Substitutions in a minibinder against RfaH

The target is the transcription/translation regulatory transformer protein RfaH from Litorivicinus lipolyticus.

Target sequence: MQTHDGWLVIMSKPKAELDAKHQLGNQGFDVYLPMRPARARSQTPAQPVPLFPRYLFARLTAAAPSVMPIRSTRGVSQVVRFGTQMAWATDPLIQQIQEFEARLLAAGTPGRFKSGDRAEVLSGPFAGVTADVLKSDEARVVLLLTILGGQQPVSFNADILAPV

Starting binder sequence: MDLLLLIYYSAKHAESPEEGAREVDFYLDLLAENGYPVSPEAREALKRIVAESIGRPTEEDIEEVRRIGREEFR

Here is the predicted structure of the unmutated complex.
Amino acid sequence: MQTHDGWLVIMSKPKAELDAKHQLGNQGFDVYLPMRPARARSQTPAQPVPLFPRYLFARLTAAAPSVMPIRSTRGVSQVVRFGTQMAWATDPLIQQIQEFEARLLAAGTPGRFKSGDRAEVLSGPFAGVTADVLKSDEARVVLLLTILGGQQPVSFNADILAPV
Amino acid sequence: MDLLLLIYYSAKHAESPEEGAREVDFYLDLLAENGYPVSPEAREALKRIVAESIGRPTEEDIEEVRRIGREEFR
Repeated sequence: MQTHDGWLVIMSKPKAELDAKHQLGNQGFDVYLPMRPARARSQTPAQPVPLFPRYLFARLTAAAPSVMPIRSTRGVSQVVRFGTQMAWATDPLIQQIQEFEARLLAAGTPGRFKSGDRAEVLSGPFAGVTADVLKSDEARVVLLLTILGGQQPVSFNADILAPV
Repeated sequence: MDLLLLIYYSAKHAESPEEGAREVDFYLDLLAENGYPVSPEAREALKRIVAESIGRPTEEDIEEVRRIGREEFR
């Protein structure tokens, strides 16, 4: 049984997710744009960014009962489709994303580094080197450096590293 | 629509195959840290799907991503 109880998946124009959310909200749609902390690239606090760049969700309401105006809304590129059918996100999926978003925002900027990240050393004898992160905790990051004689794990203070 | 498809759609906006694969790793790591790990096989498959066809999503890739999600999140 097909229902319309879910959320349409909306692709915004590049970097226009907030504009699209604002314009669709003004039309009366119920709009959800999930957010996350920005990746740490400096010591300066960064504004939250869209969790899924280019994508947000809109639900029909009594005030906005038709999908027809969505495509022509400022900031919107298209309504996502699978073939001829509009792409719907279920309420359980939206709730799952909301819980995910809440955890991310409550934690703030995620632990600056994790296994598989690339990091640049900002100071010290290895300044300018980039390398893979092997592991990390809140204060220390282990990078896999290529040094004469092969690769070696080296521990760094997270404060002297930047993500790449 | 599901979480892996959202990742697939978002990562397809990357400017290069390498960037697309890095975006997949970033999102899968976020999922794993929040209770939604995927197997290494699924991670590599999703990275390959994204890297091989940067740009518009395809119906074949969408169905493959859906199959992966069904297997990983049962």

Every structure and binding effect described here comes from computation, not measurement.

Problem. Trial 1 applies L30->F, L31->Y and R66->K to the starting binder, which is the first baseline, or best design so far. How does it fare?

Solution. The modelled interaction gets much weaker, and no reliable binding position emerges. In the baseline's second helix, L31 rests on the target's F100 and L30 grazes it, while R66 in the fourth helix lies against the target's F82. Two new rings may crowd F100, though no substitution is tested alone.

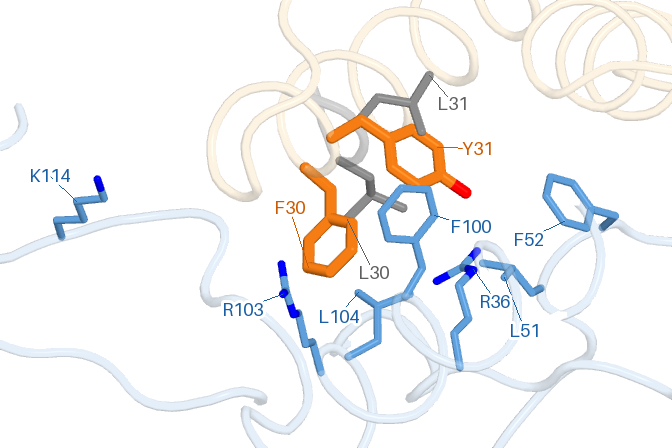
Binder L30->F and L31->Y near the target's F100, R103 and L104, with old side chains gray, new ones orange and target residues blue. These views use one predicted model apiece and draw its polar contacts as dashes; the text goes by what most predictions agree on, which may be fewer bonds.

Problem. What follows in trial 2 from L3->Y, S10->W and E23->K?

Solution. The modelled interaction is far weaker, with no dependable pose. In the first helix, L3 nestles against the target's L93, Q96 and I97, and S10 skims its F52, P53 and Y55. Large rings may not fit there. E23->K also puts a positive charge where a salt bridge to the target's R39 stood.

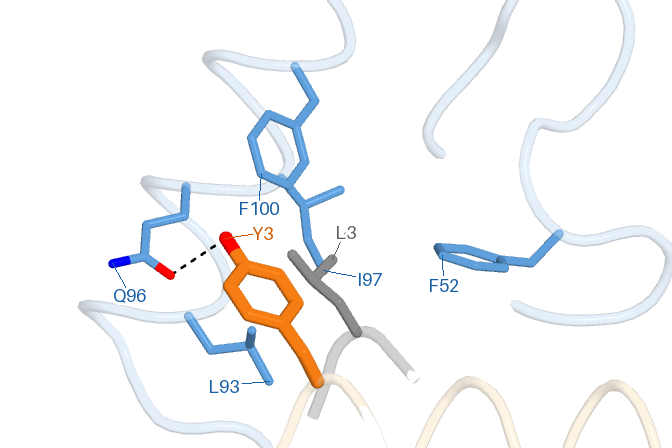
Binder L3->Y beside the target's L93, Q96 and I97.

Problem. Trial 3 combines L3->P, F26->Q and L30->V. What happens?

Solution. A much weaker modelled interaction results, and the binder cannot be placed with confidence. Proline could distort the start of the first helix and lose leucine's fit against the target's L93 and I97. Glutamine removes the ring lying on the target's R36 and R39, and valine shortens the reach toward its F100 and L104.

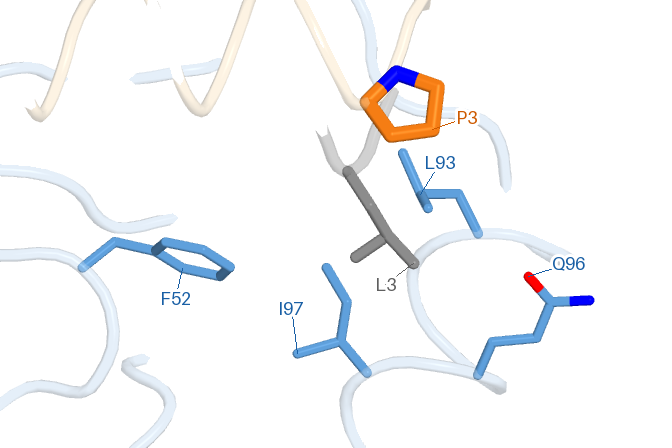
Binder L3->P near the target's L93, Q96 and I97.

Problem. How does trial 4, with D29->S and I62->V, compare with the baseline?

Solution. The modelled interaction stays about the same, so the baseline stands. Serine gives up D29's contact with the target's K114, while valine still reaches its F82. Binder S10 gains a hydrogen bond to the backbone of the target's P53. Either these differences matter little or they cancel.

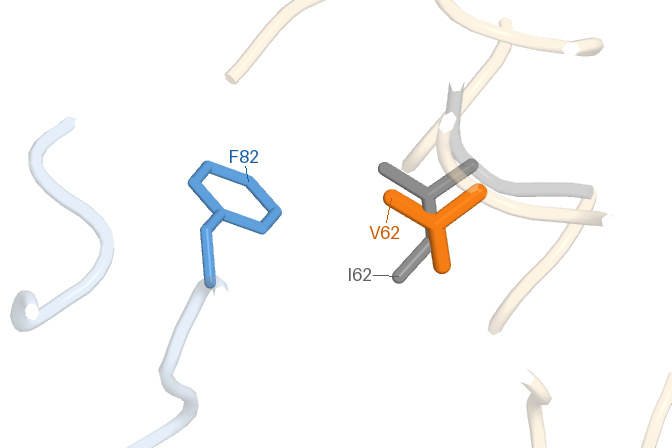
Binder I62->V next to the target's F82.

Problem. Trial 5 introduces H13->D, F26->A and Y27->V. Which way does the prediction move?

Solution. The modelled interaction weakens. H13, in the first helix, stacks against and hydrogen bonds to the target's R54 and Y55, whereas aspartate offers only a salt bridge to R54. A26 loses touch with the target, and V27 cannot make tyrosine's hydrogen bond to the backbone of the target's L51. The new charge pair apparently fails to repay these losses.

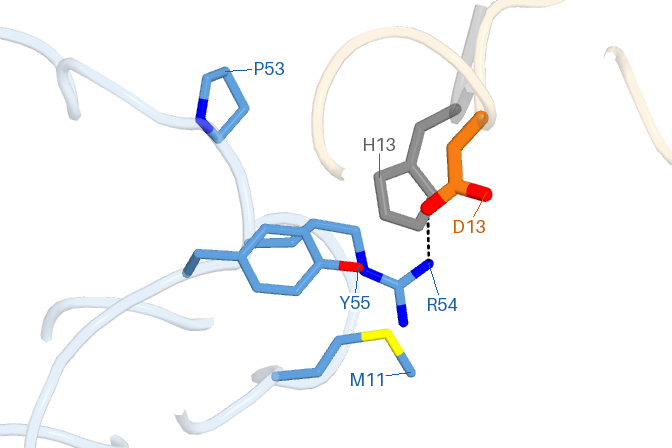
Binder H13->D by the target's R54 and Y55.

Problem. What do Y9->Q, E33->M and Y36->Q do in trial 6?

Solution. They make the modelled interaction much weaker, and the binder shifts. Y9's ring lies among the target's Y55, V80 and F82, and the binder's loop residue Y36 leans on and hydrogen bonds to the target's Q96. Neither glutamine keeps a steady contact. M33 finds the target's L93, but the lost aromatic packing probably counts for more.

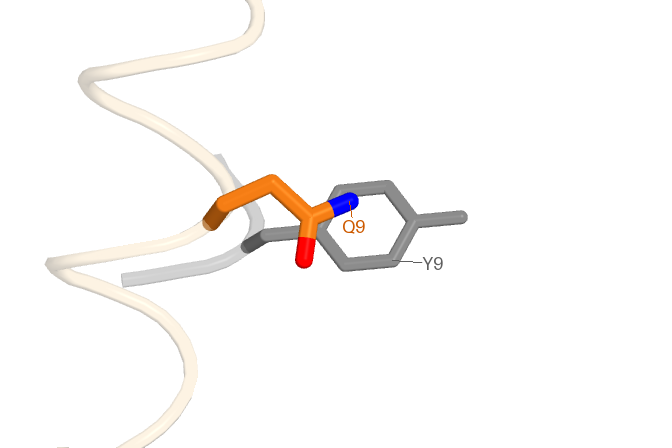
Binder Y9->Q, with the old binder laid onto the new pose and no target residue near enough to draw.

Problem. Trial 7 tests D2->S, F26->A and Y36->F. What is the result?

Solution. The modelled interaction weakens sharply. Position 2 only brushes the target's L93 either way. F36 loses the hydrogen bond to the target's Q96 but packs against Q96 and F100. A26 leaves the target's arginines, and binder Y27 stops resting on the target's L51. These changes do not clearly explain so large a drop.

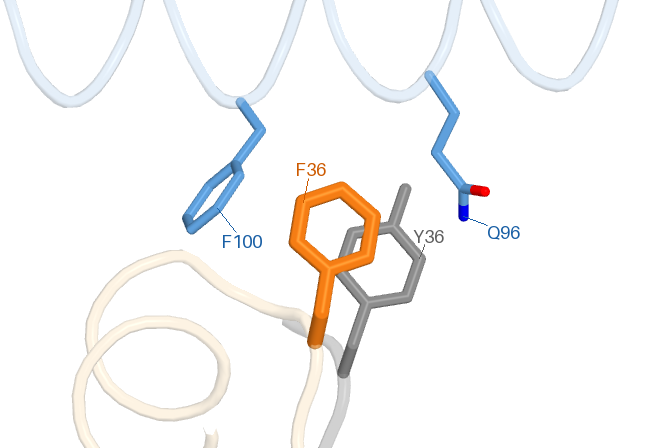
Binder Y36->F beside the target's Q96 and F100.

Problem. In trial 8 the substitutions are M1->L, L6->R and S10->Y. How do they fare?

Solution. The modelled interaction becomes far weaker, leaving no trustworthy pose. M1 tucks among the target's V9, F82, A89 and L93, and L6 meets its F52 and F57. Arginine would bring a charge into that oily patch, a plausible cause, although branched leucine at position 1 or bulky tyrosine at 10 could contribute.

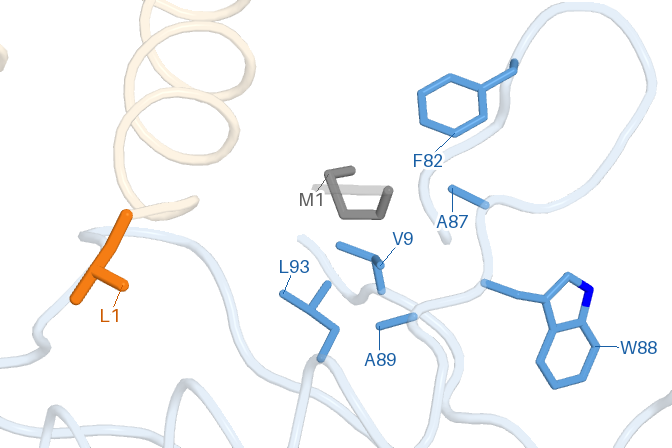
Binder M1->L near the target's V9, F82, A89 and L93, with the variant laid onto the earlier pose.

Problem. Trial 9 pairs F26->L with Y27->R. What is the effect?

Solution. The modelled interaction gets stronger, and this design becomes the baseline. L26 still touches the target's R39. R27 preserves the hydrogen bond to the backbone of the target's L51 and lies along P53, despite the like charge of the target's R36 nearby. Binder S10 now packs against the target's Y55 and hydrogen bonds to its P53 backbone. A closer fit along this loop may outweigh the loss of binder E23's salt bridge and I62's contact, but the credit belongs to the pair.

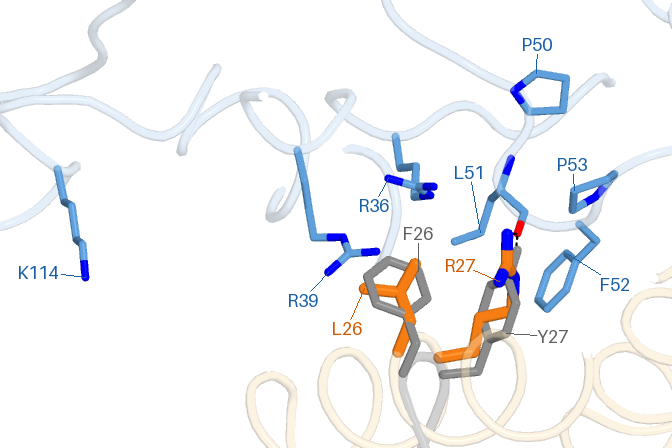
Binder Y27->R and F26->L near the target's R36, R39, L51 and P53.

Problem. Trial 10 adds S10->Q, L26->D and L30->A to that baseline. What happens?

Solution. The modelled interaction is much weaker, without a credible pose. S10 fits against the target's F52, P53 and Y55, where glutamine may be too long. Aspartate might pair with the target's R39, but it removes leucine's packing there, and alanine probably cannot reach the target's L104 as L30 does.

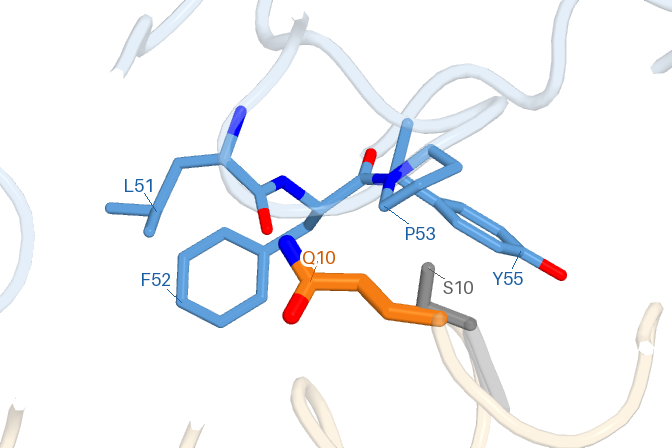
Binder S10->Q by the target's F52, P53 and Y55, with the variant laid onto the earlier pose.

Problem. What comes of K12->R, T58->S and D61->H in trial 11?

Solution. A stronger modelled interaction comes of them, and all three are carried forward. These positions, in the first helix, a loop and the fourth helix, make no lasting contact with the target before or after. Binder M1 even loses its backbone hydrogen bond to the target's W88. The contacts do not explain the gain, which might arise within the binder's own fold.

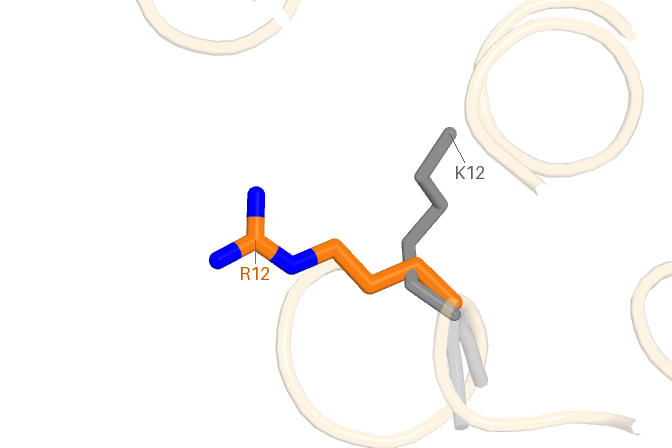
Binder K12->R, with no target residue close enough to draw.

Problem. Trial 12 makes L5->Y and R66->K. How does the design respond?

Solution. Its modelled interaction gets far weaker. Both original residues lie against the target's F82. Tyrosine keeps that contact, but lysine does not, perhaps because it lacks arginine's flat end group. Binder M1 also leaves the target's A89, and binder N34 stops packing on R103. Either substitution could be responsible.

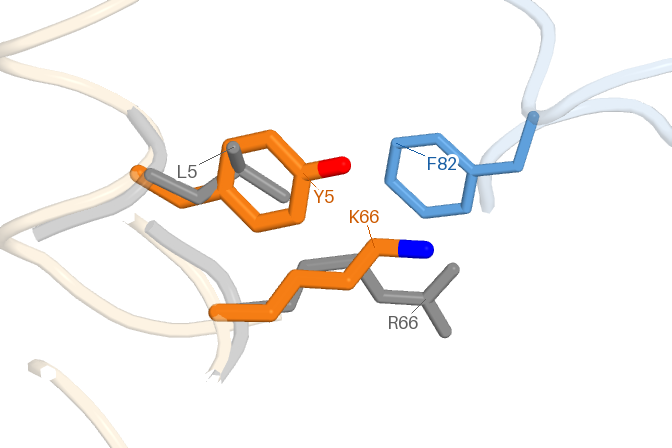
Binder L5->Y and R66->K around the target's F82.

Problem. What is the outcome of trial 13, with H13->Y, R27->P and L30->F?

Solution. The modelled interaction falls off steeply, and no convincing pose is found. Proline is likely to kink the second helix and cannot donate arginine's hydrogen bond to the target's L51. Phenylalanine may crowd the target's F100 and L104. Whether tyrosine could replace histidine against the target's R54 and Y55 remains open.

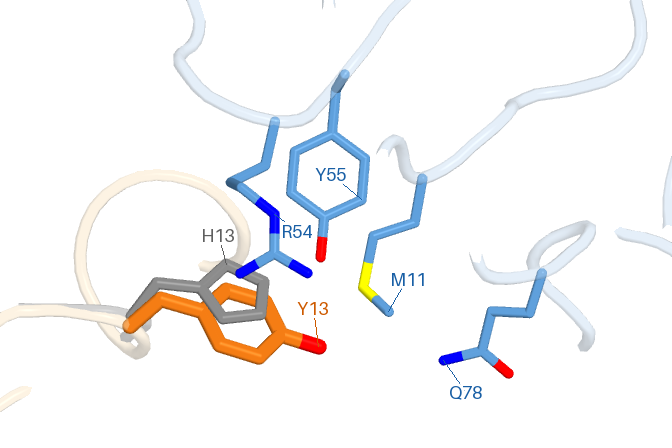
Binder H13->Y near the target's M11, R54 and Y55, with the variant laid onto the earlier pose.

Problem. Trial 14 brings together L3->N, Y9->V and R27->K. What do they do?

Solution. The modelled interaction ends up much weaker. N3 gains a hydrogen bond to the target's Q96 but loses I97. V9 of the binder still meets the target's Y55 but falls short of V80 and F82. K27 keeps the bond to the target's L51 backbone and packs on L51 and F52 instead of P53. Lost hydrophobic coverage at positions 3 and 9 seems the likeliest cause.

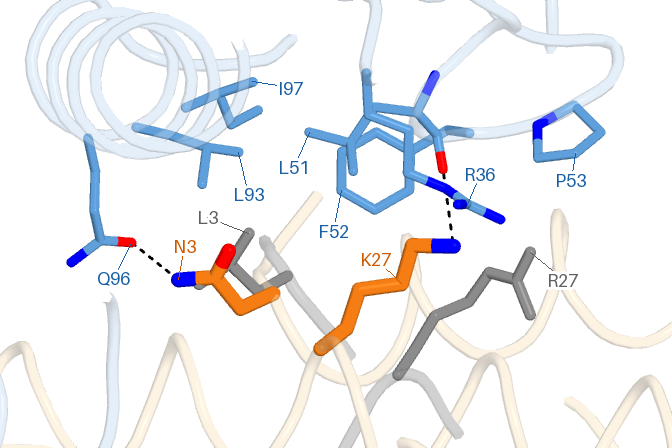
Binder R27->K and L3->N near the target's L51, F52, P53, L93, Q96 and I97.

Problem. How do H13->W and Y36->W perform in trial 15?

Solution. The modelled interaction is essentially unchanged, and neither substitution is kept. W13 retains packing on the target's R54 and Y55 and a hydrogen bond to Y55, trading the bond to R54 for contact with M11. W36 extends from the target's Q96 to F100. Both sites seem to have room for a larger ring, with no net benefit.

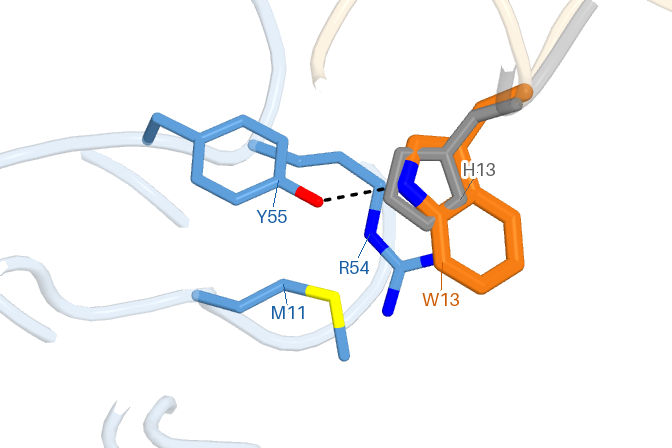
Binder H13->W beside the target's M11, R54 and Y55.

Problem. Trial 16 uses M1->L and L26->K. What does the prediction show?

Solution. It shows a weaker modelled interaction. Leucine keeps the target's F82, A89 and L93 but misses V9, which the longer methionine reaches. L26 by now only grazes the target's R36, and lysine makes no steady contact, possibly repelled by nearby arginines. Binder R27 also slips off the target's P53.

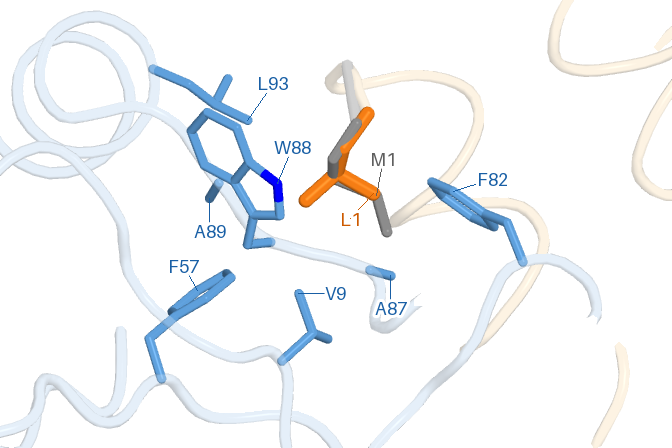
Binder M1->L among the target's V9, F82, A89 and L93.

Problem. What happens in trial 17, with L3->Q, Y9->I and H13->A?

Solution. The modelled interaction weakens greatly, and the binder has no reliable placement. Glutamine puts a polar group by the target's L93 and I97, while isoleucine and alanine remove the rings that flank its Y55. The first helix probably loses its grip at several points together.

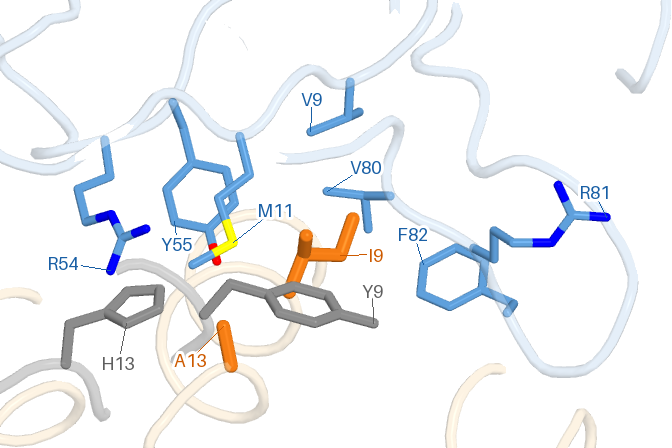
Binder Y9->I and H13->A near the target's R54, Y55, V80 and F82.

Problem. Trial 18 combines S10->I and N34->Q. How does it compare?

Solution. The modelled interaction is far weaker, and the pose is uncertain. Isoleucine adds bulk against the target's F52 and Y55 and has no hydroxyl to offer the P53 backbone. N34, in the second helix, fits against the target's F100 and R103, with its backbone hydrogen bonded to R103. Glutamine could keep that bond, but its length may spoil the fit.

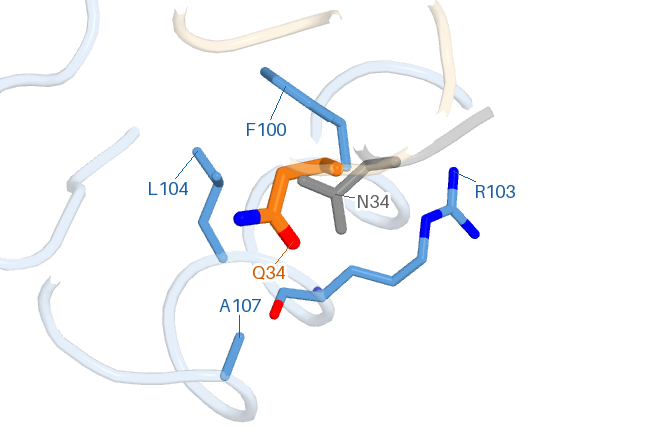
Binder N34->Q by the target's F100, R103 and L104.

Problem. What results from L3->S, L6->V and R66->E in trial 19?

Solution. The result is a much weaker modelled interaction with no well-defined pose. Serine and valine offer less hydrophobic surface to the target's L93 and I97 and to its F52 and F57, respectively. Glutamate puts a negative charge where arginine lies on the target's F82. Any of these could hurt.

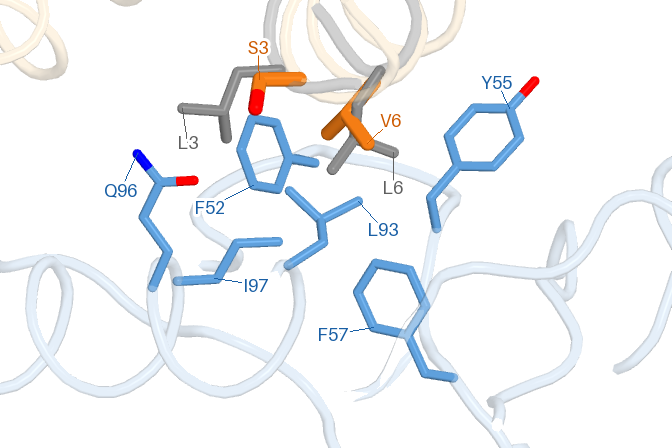
Binder L6->V and L3->S near the target's F52, F57, L93 and I97, with the variant laid onto the earlier pose.

The best design is that of trial 11, carrying K12->R, F26->L, Y27->R, T58->S and D61->H. Its modelled interaction is far stronger than the starting binder's, and its interface is predicted with confidence.

Final binder sequence: MDLLLLIYYSARHAESPEEGAREVDLRLDLLAENGYPVSPEAREALKRIVAESIGRPSEEHIEEVRRIGREEFR

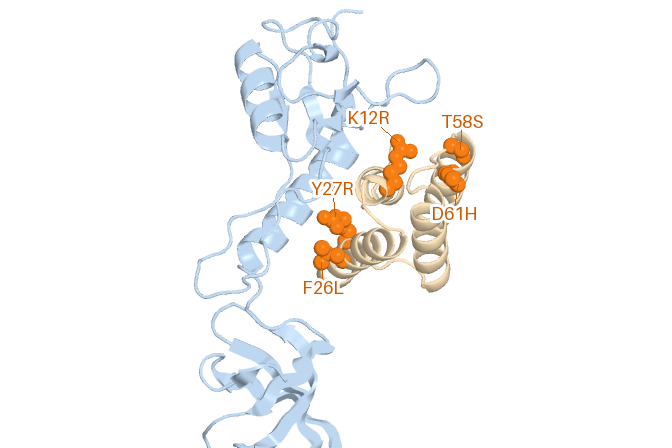
The final complex, with the target pale blue, the binder pale orange and side chains that differ from the start as orange spheres.

Because every trial combines substitutions, preferences at single positions are inferences. The predictions favor a first helix that covers the target's hydrophobic surface: methionine at position 1 reaching the target's V9, leucine at 3 against L93 and I97, leucine at 6 against F52 and F57, and tyrosine at 9 spanning Y55, V80 and F82. Binder L5 and R66 also rest on F82. Position 10 appears to need a small side chain such as serine, and position 13 a ring that can hydrogen bond to the target's Y55, with histidine and tryptophan both tolerated.

On the second helix, the predictions favor leucine at 26 together with arginine at 27, which bonds to the target's L51 backbone. Binder L30, L31 and N34 cover the target's F100, and a ring at binder position 36 meets its Q96. They disfavor proline in these helices, polar or shortened replacements at 3, 6 and 9, extra bulk at 10 and 30, and charge at 26. A new salt bridge or hydrogen bond does not appear to make up for lost packing on this target.